Notebook on a nanobody binder for the DUF2325 domain-containing protein

The most distinctive feature of this site is a tryptophan on a helix of the target, a broad aromatic side chain with a patch of small and nonpolar residues around it. Beside it runs the chain's C-terminal tail, rich in glycine and isoleucine. The target is the DUF2325 domain-containing protein from Bacillota, and the binder is a nanobody of 120 residues. Structures and outcomes alike were computed; nothing here was measured, so whether any of these designs binds is unknown.

Target sequence: MSIVVIGGDHLGSIEKNLYAVGVQELTHISGRNSPAKAKLAISKKTDAVLVLTDYINHNTAAMAKNLAKAHSIPLIFAKRSWTSVAEKLKSEGIIGR
Starting binder sequence: DVQLVESGGGLVQPGGSLRLSCAASGDILSSSLVGWYRQAPGKQRELVATITASGRTNYADSVKGRFTISRDNAKNTVYLQMNSLRPEDTAVYYCNANGLEEDLSPEQYWGQGTLVTVSS

Co-folded model of the target and the binder:
Amino acid sequence: MSIVVIGGDHLGSIEKNLYAVGVQELTHISGRNSPAKAKLAISKKTDAVLVLTDYINHNTAAMAKNLAKAHSIPLIFAKRSWTSVAEKLKSEGIIGR
Amino acid sequence: DVQLVESGGGLVQPGGSLRLSCAASGDILSSSLVGWYRQAPGKQRELVATITASGRTNYADSVKGRFTISRDNAKNTVYLQMNSLRPEDTAVYYCNANGLEEDLSPEQYWGQGTLVTVSS
């Protein structure tokens, strides 16, 4: 599974735990980076886009939403914590229970 | 103590078909993110297909239209139906199951693999 994570300065435990739940390719785009970096990272091979809503640039979040819609890629919003990310992965039906 | 066991590999001619099975000793497969991976000699392991807990599927471009991943929750088994096999599909195929424990800790399991050889 290939995932693009947008937002936050550092992923902390989120990065390790994403690999541990079956992510094979992970690209992290800081929420303070320009929208151009996120546009380059999101492709037709991207399986999901995860947006971390804490301290994210308004323009970057809007661009990610438009690109995910244009490519029919699942878009997931979560807070910057593993607990929030894990709960959203469950509620979106990516990982069960 | 969950174990994944792949089966159904073997020798097949180009254009042939095989069905791989991934069975678990526990019920992990019924609500897991399950992936099939393959590794040819001298190459890196690559993702072939995934099925999410909700049943959404995704495929590598090289197998799209030829391979189908499916889940049978009653049998606690995930399948990979491989049609129109080519010599470049020759690899060891691995099943991977991913889930979360009650405390949201990640859990991940791998099988030991089943060999698929496509040769005339």
């Amino acid at each position: 599974m290939s995932i693009v994570v947008i937002g936050g300065d550092h992923l902390g435990s989120i990065e390790k735990n994403l690999y541990a739940v079956g992510v094979q390719e992970l690209t992290h785009i800081s929420g303070r980076n320009s929208p151009a970096k996120a546009k380059l990272a999101i492709s037709k091979k991207t399986d999901a886009v995860l947006v971390l809503t804490d301290y994210i640039n308004h323009n970057t979040a809007a661009m990610a939403k438009n690109l995910a819609k244009a490519h029919s890629i699942p878009l997931i919003f979560a807070k910057r914590s593993w607990t929030s990310v894990a709960e959203k992965l469950k509620s979106e039906g990516i990982i069960g229970r | 103590d969950v174990q994944l066991v792949e089966s159904g590999g073997g020798l097949v001619q180009p254009g042939g078909s095989l069905r791989l099975s991934c069975a678990a000793s526990g019920d992990i497969l019924s609500s897991s993110l399950v992936g099939w991976y393959r590794q040819a000699p001298g190459k890196q392991r690559e993702l072939v297909a995934t099925i999410t807990a909700s049943g959404r599927t995704n495929y590598a471009d090289s197998v799209k239209g030829r391979f189908t991943i499916s889940r049978d929750n009653a049998k606690n088994t995930v399948y990979l139906q491989m049609n129109s096999l080519r010599p470049e599909d020759t690899a060891v195929y691995y099943c991977n199951a991913n889930g979360l424990e009650e405390d949201l800790s990640p859990e991940q399991y791998w099988g030991q693999g089943t060999l698929v050889t496509v040769s005339s």

Numbering is sequential along each chain, not an antibody scheme. The tryptophan is the target's W82. In the starting model the binder's third loop (CDR3) lay over it: L104 made a backbone hydrogen bond to W82, P106 rested on N17, A20, V21 and W82, and L100 reached A86, K90 and I95. The first two loops (CDR1 and CDR2) followed the target's tail. S31 paired backbone to backbone with G96, and A53 and S54 did the same with G93, A53 also pairing with I94. This starting design was the first incumbent.

Trial 1 tested S31I+L100A+P106N. In the binder's CDR1, S31 paired with the target's G96 through the backbone. In CDR3, L100 covered A86, K90 and I95, and P106 lay against N17, A20, V21 and W82. Computationally, the binder carrying S31I+L100A+P106N bound far less favorably than the incumbent, which stayed in place. The model settled on no reliable placement for the variant, so its new contacts cannot be read. A likely contributor is the loss of nonpolar surface in CDR3, where alanine is much smaller than leucine and asparagine is polar.

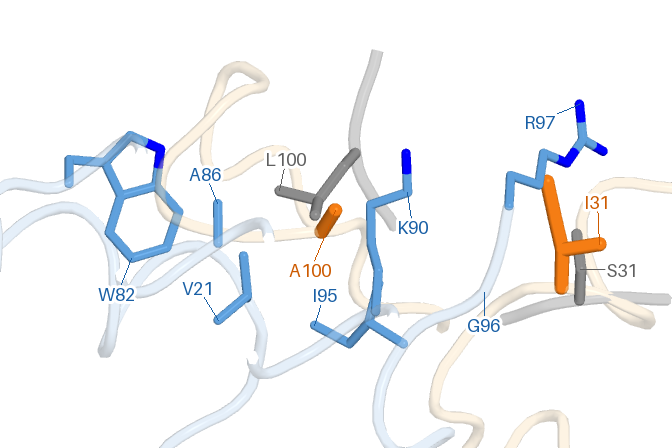
S31I and L100A laid onto the earlier design's pose, with the old side chains gray, the new ones orange and target residues including A86, I95 and G96 blue. The close-ups each come from a single predicted structure, whose polar contacts are dashed; the text follows the consensus of the predictions, so the two can differ.

Trial 2 tested L33Y+T52W+L100I. L33, in CDR1, touched the target's M1 and I95. T52, in CDR2, hydrogen-bonded to the backbone of G93 and lay against I94. L100 covered A86, K90 and I95. Due to L33Y+T52W+L100I, the interaction was predicted to be greatly reinforced, and all three substitutions were carried forward. Y33 kept M1 and I95, reached G22, and gained a hydrogen bond to the backbone of M1. W52 spread over M1, D47, P74 and I94, and I100 met W82, A86, L89, K90 and I95. The gain probably reflects the larger aromatic surface in the first two loops, though the trial cannot divide the credit.

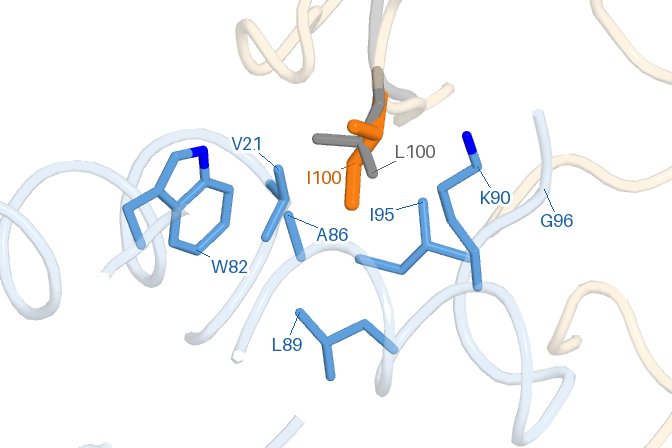
L100I in CDR3, near the target's W82, A86, L89, K90 and I95.

Trial 3 tested W52M+I100L+L104N. In the incumbent, W52 covered M1, D47, P74 and I94, and I100 sat among W82, A86, L89, K90 and I95. L104 held its backbone hydrogen bond to W82 and touched T83 and A86. Introducing W52M+I100L+L104N into the binder was predicted to lower its affinity for the target by a large margin, and the incumbent stood. M52 lost M1, L100 exchanged L89 for V21, and N104 kept the bond to W82 while adding hydrogen bonds to E87 and K90. Y33 also gained one to D47. These additions do not explain the result; the loss of tryptophan's broad ring at 52 may have outweighed them.

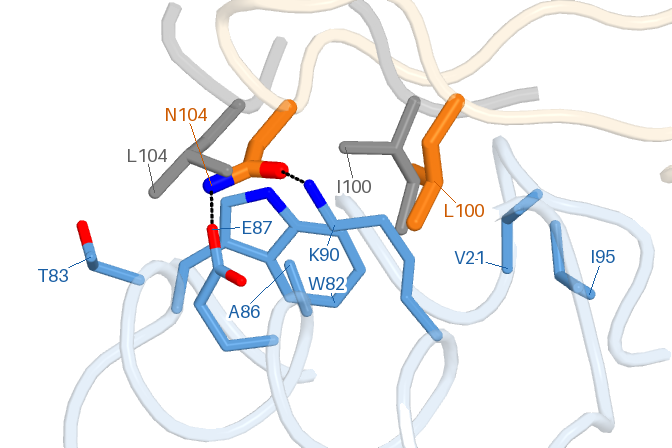
I100L and L104N in CDR3, with the target's W82, T83, A86, E87 and K90 among the residues drawn.

Trial 4 tested Y33I+S54Y. Y33 hydrogen-bonded to the backbone of M1 and lay against M1, G22 and I95. S54, in CDR2, bonded to G93 through both its backbone and its side chain. Y33I+S54Y was likely, relative to the incumbent, strongly detrimental to binding the target, by the model's estimate. Neither substitution was kept. No dependable pose emerged. Isoleucine has no hydroxyl with which to replace the tyrosine's hydrogen bond, which is one plausible cause.

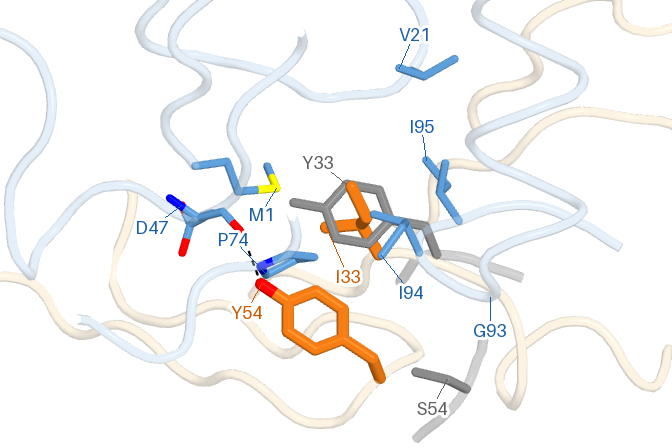
Y33I and S54Y, with the target's M1, G93, I94 and I95 among the residues drawn.

Trial 5 tested E101D+L104R, both in CDR3. E101 had no steady contact with the target, while L104 made its backbone hydrogen bond to W82 and touched T83 and A86. Computationally, the binder carrying E101D+L104R bound comparably to the incumbent, which was retained. D101 only grazed K90. R104 kept the backbone bond to W82 and the contact with T83 but left A86, and P106 regained V21. The surviving backbone bond probably matters more here than the leucine side chain.

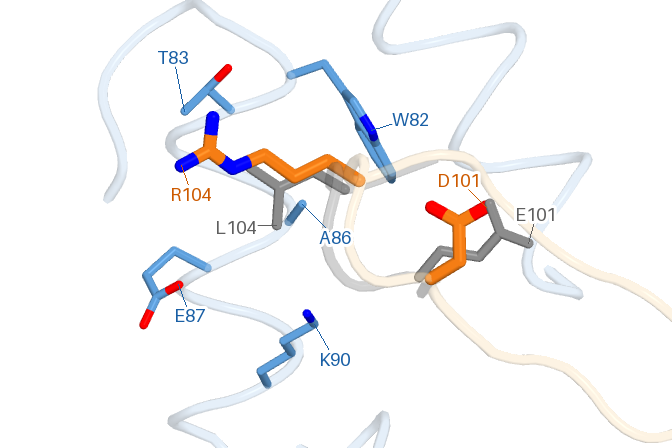
L104R and E101D in CDR3, near the target's W82, T83, A86, E87 and K90.

Trial 6 tested Y33K+G99R. Y33 bonded to the backbone of M1 and covered M1, G22 and I95; G99, in CDR3, made only slight contact with V21 and I95. Due to Y33K+G99R, the interaction was predicted to be severely undermined, and the incumbent stayed. The variant's placement was too uncertain to list contacts. Both substitutions put a positive charge beside largely nonpolar target residues, a likely cost.

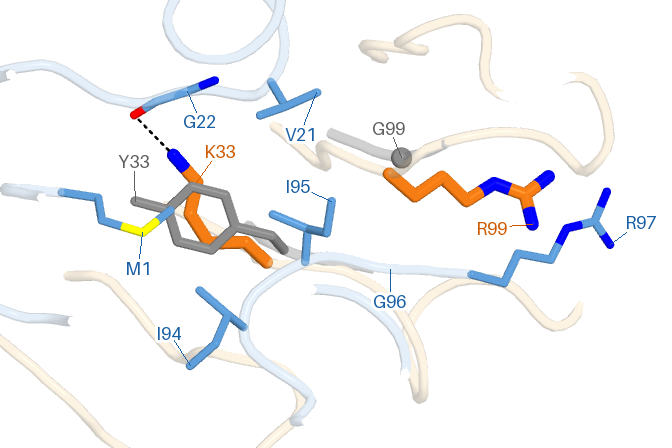
Y33K and G99R, with the target's M1, V21, G22 and I95 among the residues drawn.

Trial 7 tested S54T+N98L+P106W. S54 held G93 by backbone and side chain. N98, at the start of CDR3, lay on V21 and hydrogen-bonded to the backbone of G22. P106 rested on N17 and A20. Introducing S54T+N98L+P106W into the binder was predicted to lower its affinity for the target sharply, so none was adopted. Again no trustworthy pose was found. Tryptophan is far bulkier than proline, and may not fit where P106 lay against the helix.

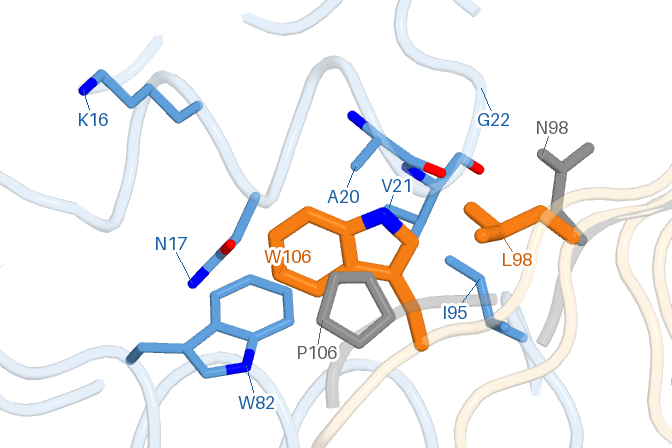
P106W and N98L laid onto the earlier design's pose, with the target's N17, A20, V21 and G22 among the residues drawn.

Trial 8 tested S31T+S54D+G99P. S31 paired with G96 through the backbone, S54 held G93 by backbone and side chain, and G99 brushed V21 and I95. S31T+S54D+G99P was predicted to be, relative to the incumbent, strongly detrimental to binding the target. The incumbent remained. The variant's contacts could not be resolved. At 54, a charged aspartate is probably a poor stand-in for a small neutral hydroxyl.

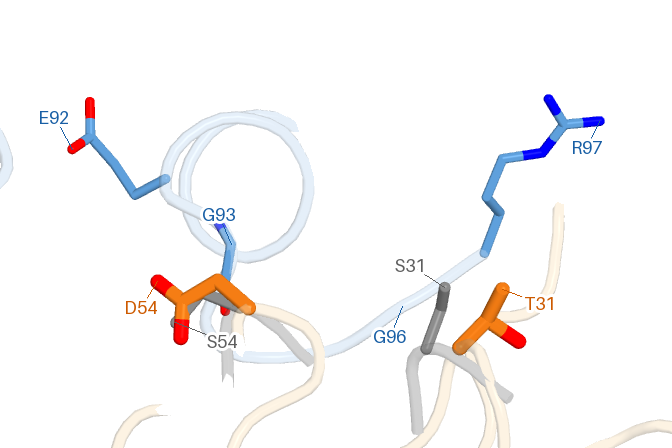
S31T and S54D laid onto the earlier design's pose, near the target's E92, G93, G96 and R97.

Trial 9 tested A53G+I100L+Q108K. A53, in CDR2, paired backbone to backbone with G93 and I94 and touched I95. I100 covered W82, A86, L89, K90 and I95, and the side chain of Q108 hydrogen-bonded to the backbone of A20. Computationally, the binder carrying A53G+I100L+Q108K bound far less favorably than the incumbent, which was kept. The model offered no clear new interface. Glycine has no side chain to cover I95, which may account for part of the loss.

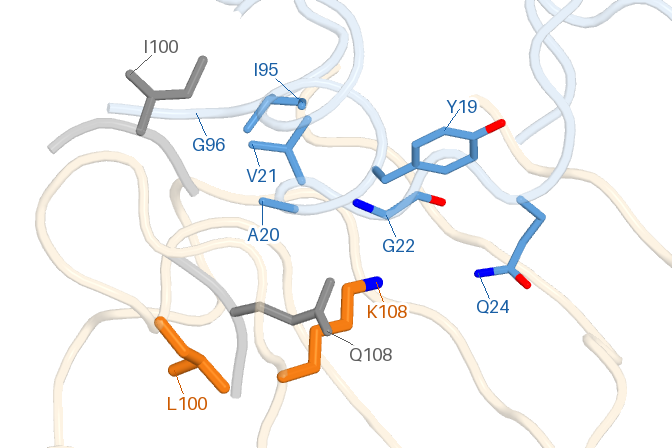
I100L and Q108K laid onto the earlier design's pose, with the target's A20, V21, G22 and I95 among the residues drawn.

Trial 10 tested Y33D+P106F. Y33 bonded to the backbone of M1 and covered M1, G22 and I95, while P106 lay against N17 and A20. Due to Y33D+P106F, the interaction was predicted to be badly undermined, and neither substitution went forward. No firm pose was available for comparison. Aspartate is small and negatively charged, so it would be expected to cover M1 and I95 poorly.

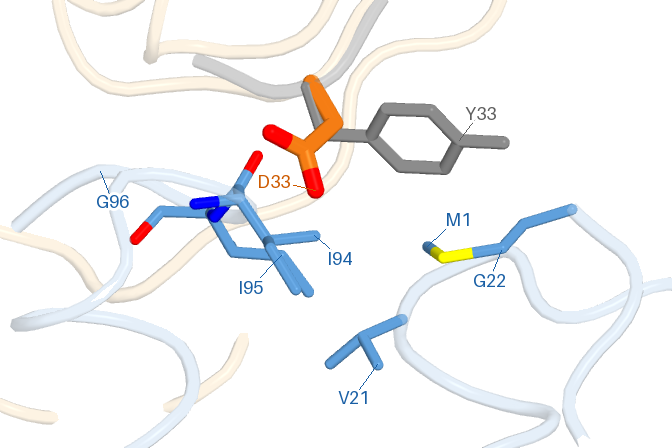
Y33D laid onto the earlier design's pose, with the target's M1, G22 and I95 among the residues drawn.

Trial 11 tested W52Y+R56N+P106G. W52 covered M1, D47, P74 and I94. R56, also in CDR2, bonded to the backbone of S72 and lay along P74. P106 rested on N17 and A20. Introducing W52Y+R56N+P106G into the binder was predicted to lower its affinity for the target greatly, and the incumbent held. The modelled placement was unreliable. All three new side chains are smaller than the old ones, so lost contact surface is a reasonable suspicion.

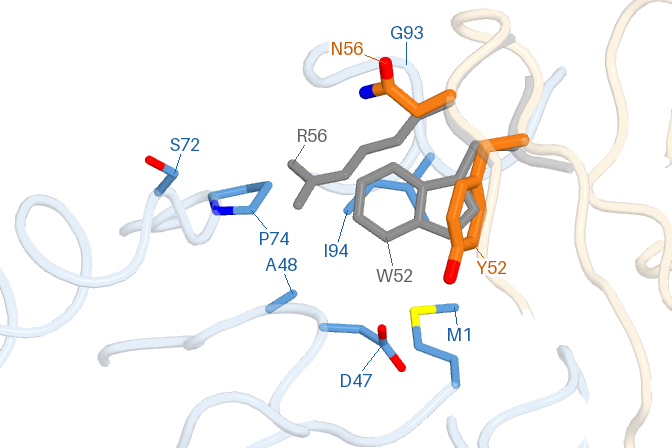
W52Y and R56N laid onto the earlier design's pose, with the target's M1, D47, S72, P74 and I94 among the residues drawn.

Trial 12 tested S32G+S54R+E101S. S32, in CDR1, and E101 had no steady target contacts; S54 held G93 by backbone and side chain. S32G+S54R+E101S was predicted to be, relative to the incumbent, strongly detrimental to binding the target, and was not adopted. Here the contacts could be read. R54 kept the backbone pairing with G93 but turned its side chain to the backbone of S91 and to E92. G32 came near G96, and S101 near K90 and R97, both only marginally. Losing serine's side-chain bond to G93 may have contributed, but the contacts alone do not explain so large a drop.

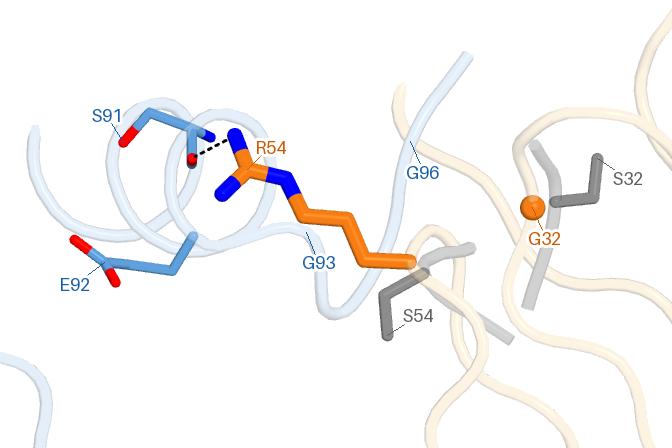
S54R and S32G, near the target's S91, E92, G93 and G96.

Trial 13 tested N98L+E101N. N98 lay on V21 and bonded to the backbone of G22, and E101 had no steady contact. Computationally, the binder carrying N98L+E101N bound much less favorably than the incumbent, which stayed. No definite contacts could be assigned to the variant. Leucine cannot make the side-chain hydrogen bond that N98 made to G22, a likely part of the cost.

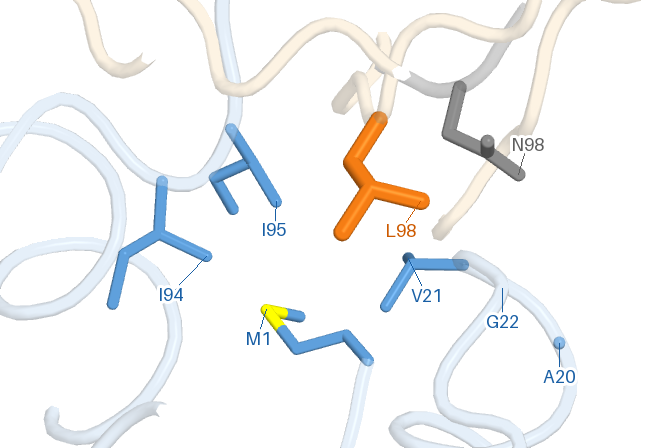
N98L in CDR3, with the target's A20, V21 and G22 among the residues drawn.

Trial 14 tested S31L+I100P. S31 paired with G96 through the backbone, and I100 covered W82, A86, L89, K90 and I95. Due to S31L+I100P, the interaction was predicted to be heavily undermined, and the incumbent was unchanged. The pose was again unsettled. Proline restricts the backbone and covers less nonpolar surface than isoleucine, which may have disturbed CDR3.

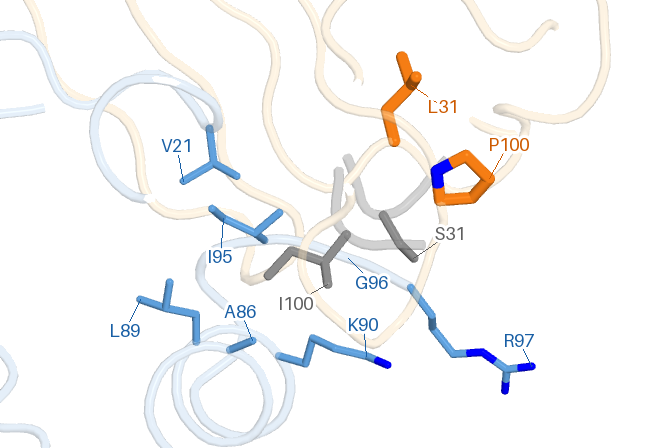
I100P and S31L laid onto the earlier design's pose, with the target's A86, L89, K90, I95 and G96 among the residues drawn.

Trial 15 tested Y33F+G99D. Y33 bonded to the backbone of M1 and covered M1, G22 and I95; G99 brushed V21 and I95. Introducing Y33F+G99D into the binder was predicted to lower its affinity for the target, plainly though not drastically. The incumbent stood. F33 covered the same three residues but lost the hydrogen bond to M1, and D99 came lightly against V21, I95 and G96. The missing hydroxyl at 33 is a likely factor, though the charge at 99 may also have mattered.

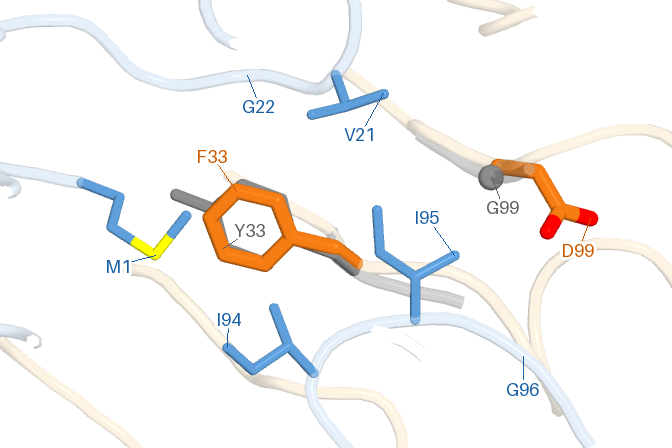
Y33F and G99D, with the target's M1, V21, G22, I95 and G96 among the residues drawn.

Trial 16 tested S54G+N58R, both in CDR2. S54 held G93 by backbone and side chain, and N58 made slight contact with D47. S54G+N58R was predicted to be, relative to the incumbent, detrimental to binding the target, and was set aside. G54 kept only the backbone pairing. R58 formed a salt bridge with D47 and hydrogen bonds to the backbone of K44 and T46, while the binder's E107 formed a salt bridge with R97. The loss of serine's side-chain bond to G93 may have outweighed these new polar contacts.

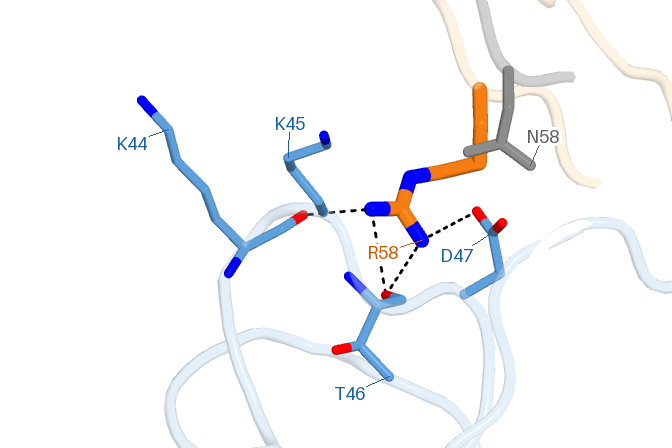
N58R in CDR2, near the target's K44, K45, T46 and D47.

Trial 17 tested S31R+G99V. S31 paired with G96 through the backbone, and G99 made slight contact with V21 and I95. Computationally, the binder carrying S31R+G99V bound favorably compared with the incumbent, and both substitutions were carried forward. R31 kept the pairing with G96, and V99 still only skimmed V21 and I95. Elsewhere Y33 reached I94 and W52 reached G93. The direct contacts hardly changed, so they explain little; a nonpolar valine beside V21 and I95 is at least chemically compatible.

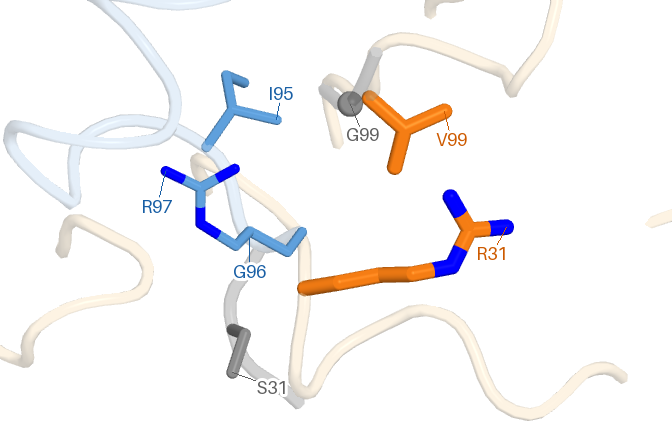
S31R and G99V, near the target's I95, G96 and R97.

Trial 18 tested R31N+I100V+L104I. R31 paired with G96 through the backbone. I100 covered V21, W82, A86, L89, K90 and I95, and L104 made its backbone bond to W82 and touched T83. Due to R31N+I100V+L104I, the interaction was predicted to be profoundly undermined, and the incumbent stayed. The variant had no dependable placement. Valine is smaller than isoleucine and may fill the space at 100 less well.

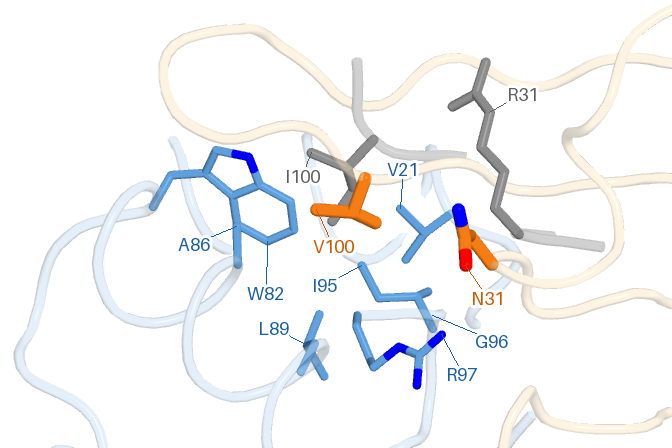
I100V and R31N, with the target's V21, W82, A86, L89, I95 and G96 among the residues drawn.

Trial 19 tested R31S+A53V. R31 paired with G96 through the backbone, while A53 paired with G93 and I94 and touched I95. Introducing R31S+A53V into the binder was predicted to raise its affinity for the target, and both substitutions were adopted. S31 kept G96 and also touched R97. V53 kept both backbone pairings and covered I94 as well as I95. L47 touched Q24 and V99 touched R97, while contacts from W52 to G93 and from I100 to L89 were lost. Valine's larger nonpolar side chain over the two isoleucines is a likely source of the gain.

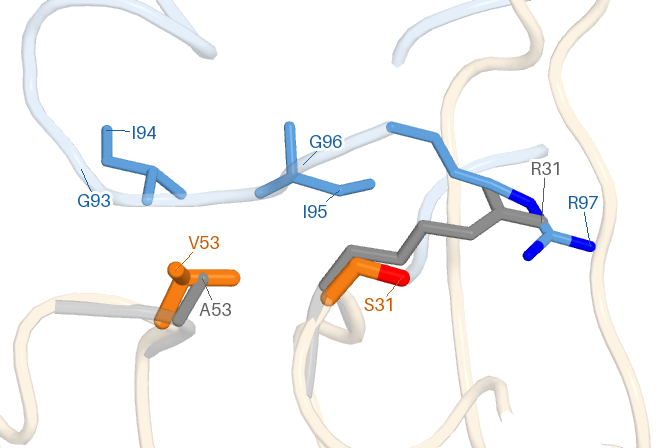
A53V and R31S, near the target's G93, I94, I95, G96 and R97.

The variant from trial 19 was the best design of the run, and was predicted to bind far better than the start. It differs from the start by L33Y, T52W, A53V, G99V and L100I; position 31 is serine again.

Final binder sequence: DVQLVESGGGLVQPGGSLRLSCAASGDILSSSYVGWYRQAPGKQRELVATIWVSGRTNYADSVKGRFTISRDNAKNTVYLQMNSLRPEDTAVYYCNANVIEEDLSPEQYWGQGTLVTVSS

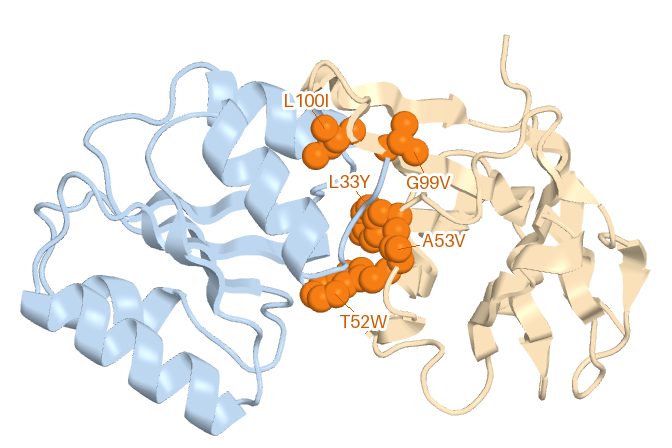
The whole final complex, with the target pale blue, the binder pale orange and the side chains that differ from the start shown as orange spheres.

What the predictions favor for this target is a binder that follows the tail from G93 to R97 and also covers the helix around W82. Along the tail, S31, V53 and S54 pair through their backbones. Position 54 favors serine, whose side chain also bonds to G93: threonine, aspartate, tyrosine, arginine and glycine all appeared in variants predicted to be weaker, always with other substitutions. Position 53 favors a modest nonpolar side chain such as valine over I94 and I95. Position 31 was less clear, since arginine and then serine each came in with a gain.

Around M1, the predictions favor large aromatic side chains. Tyrosine at 33 combines contact with M1, G22 and I95 with a hydrogen bond, and lysine, aspartate, isoleucine and phenylalanine all accompanied losses. Tryptophan at 52 covers M1, P74 and I94; methionine and tyrosine there accompanied large losses. R56 supports this edge through S72 and P74.

In CDR3, isoleucine at 100 is favored among V21, W82, A86, K90 and I95, although leucine, valine and proline were never tried there alone. N98 suits the backbone of G22, P106 lies compactly on N17 and A20, and Q108 bonds to the backbone of A20. At 104 the backbone bond to W82 seems to matter most, since arginine was tolerated alongside E101D. In the final model, E101 forms a salt bridge with R97, a reason to keep a negative charge there. At 99, valine came in with a gain, while arginine, aspartate and proline accompanied losses.

The predictions advise against placing charge at 33 or 54, shrinking the side chains at 52 or 100, or replacing P106 with something bulky, polar or absent. They also caution against counting contacts: trials 3 and 16 added hydrogen bonds or salt bridges and were still predicted to be weaker. Most substitutions were tested in groups, so these are preferences to test singly, not settled rules.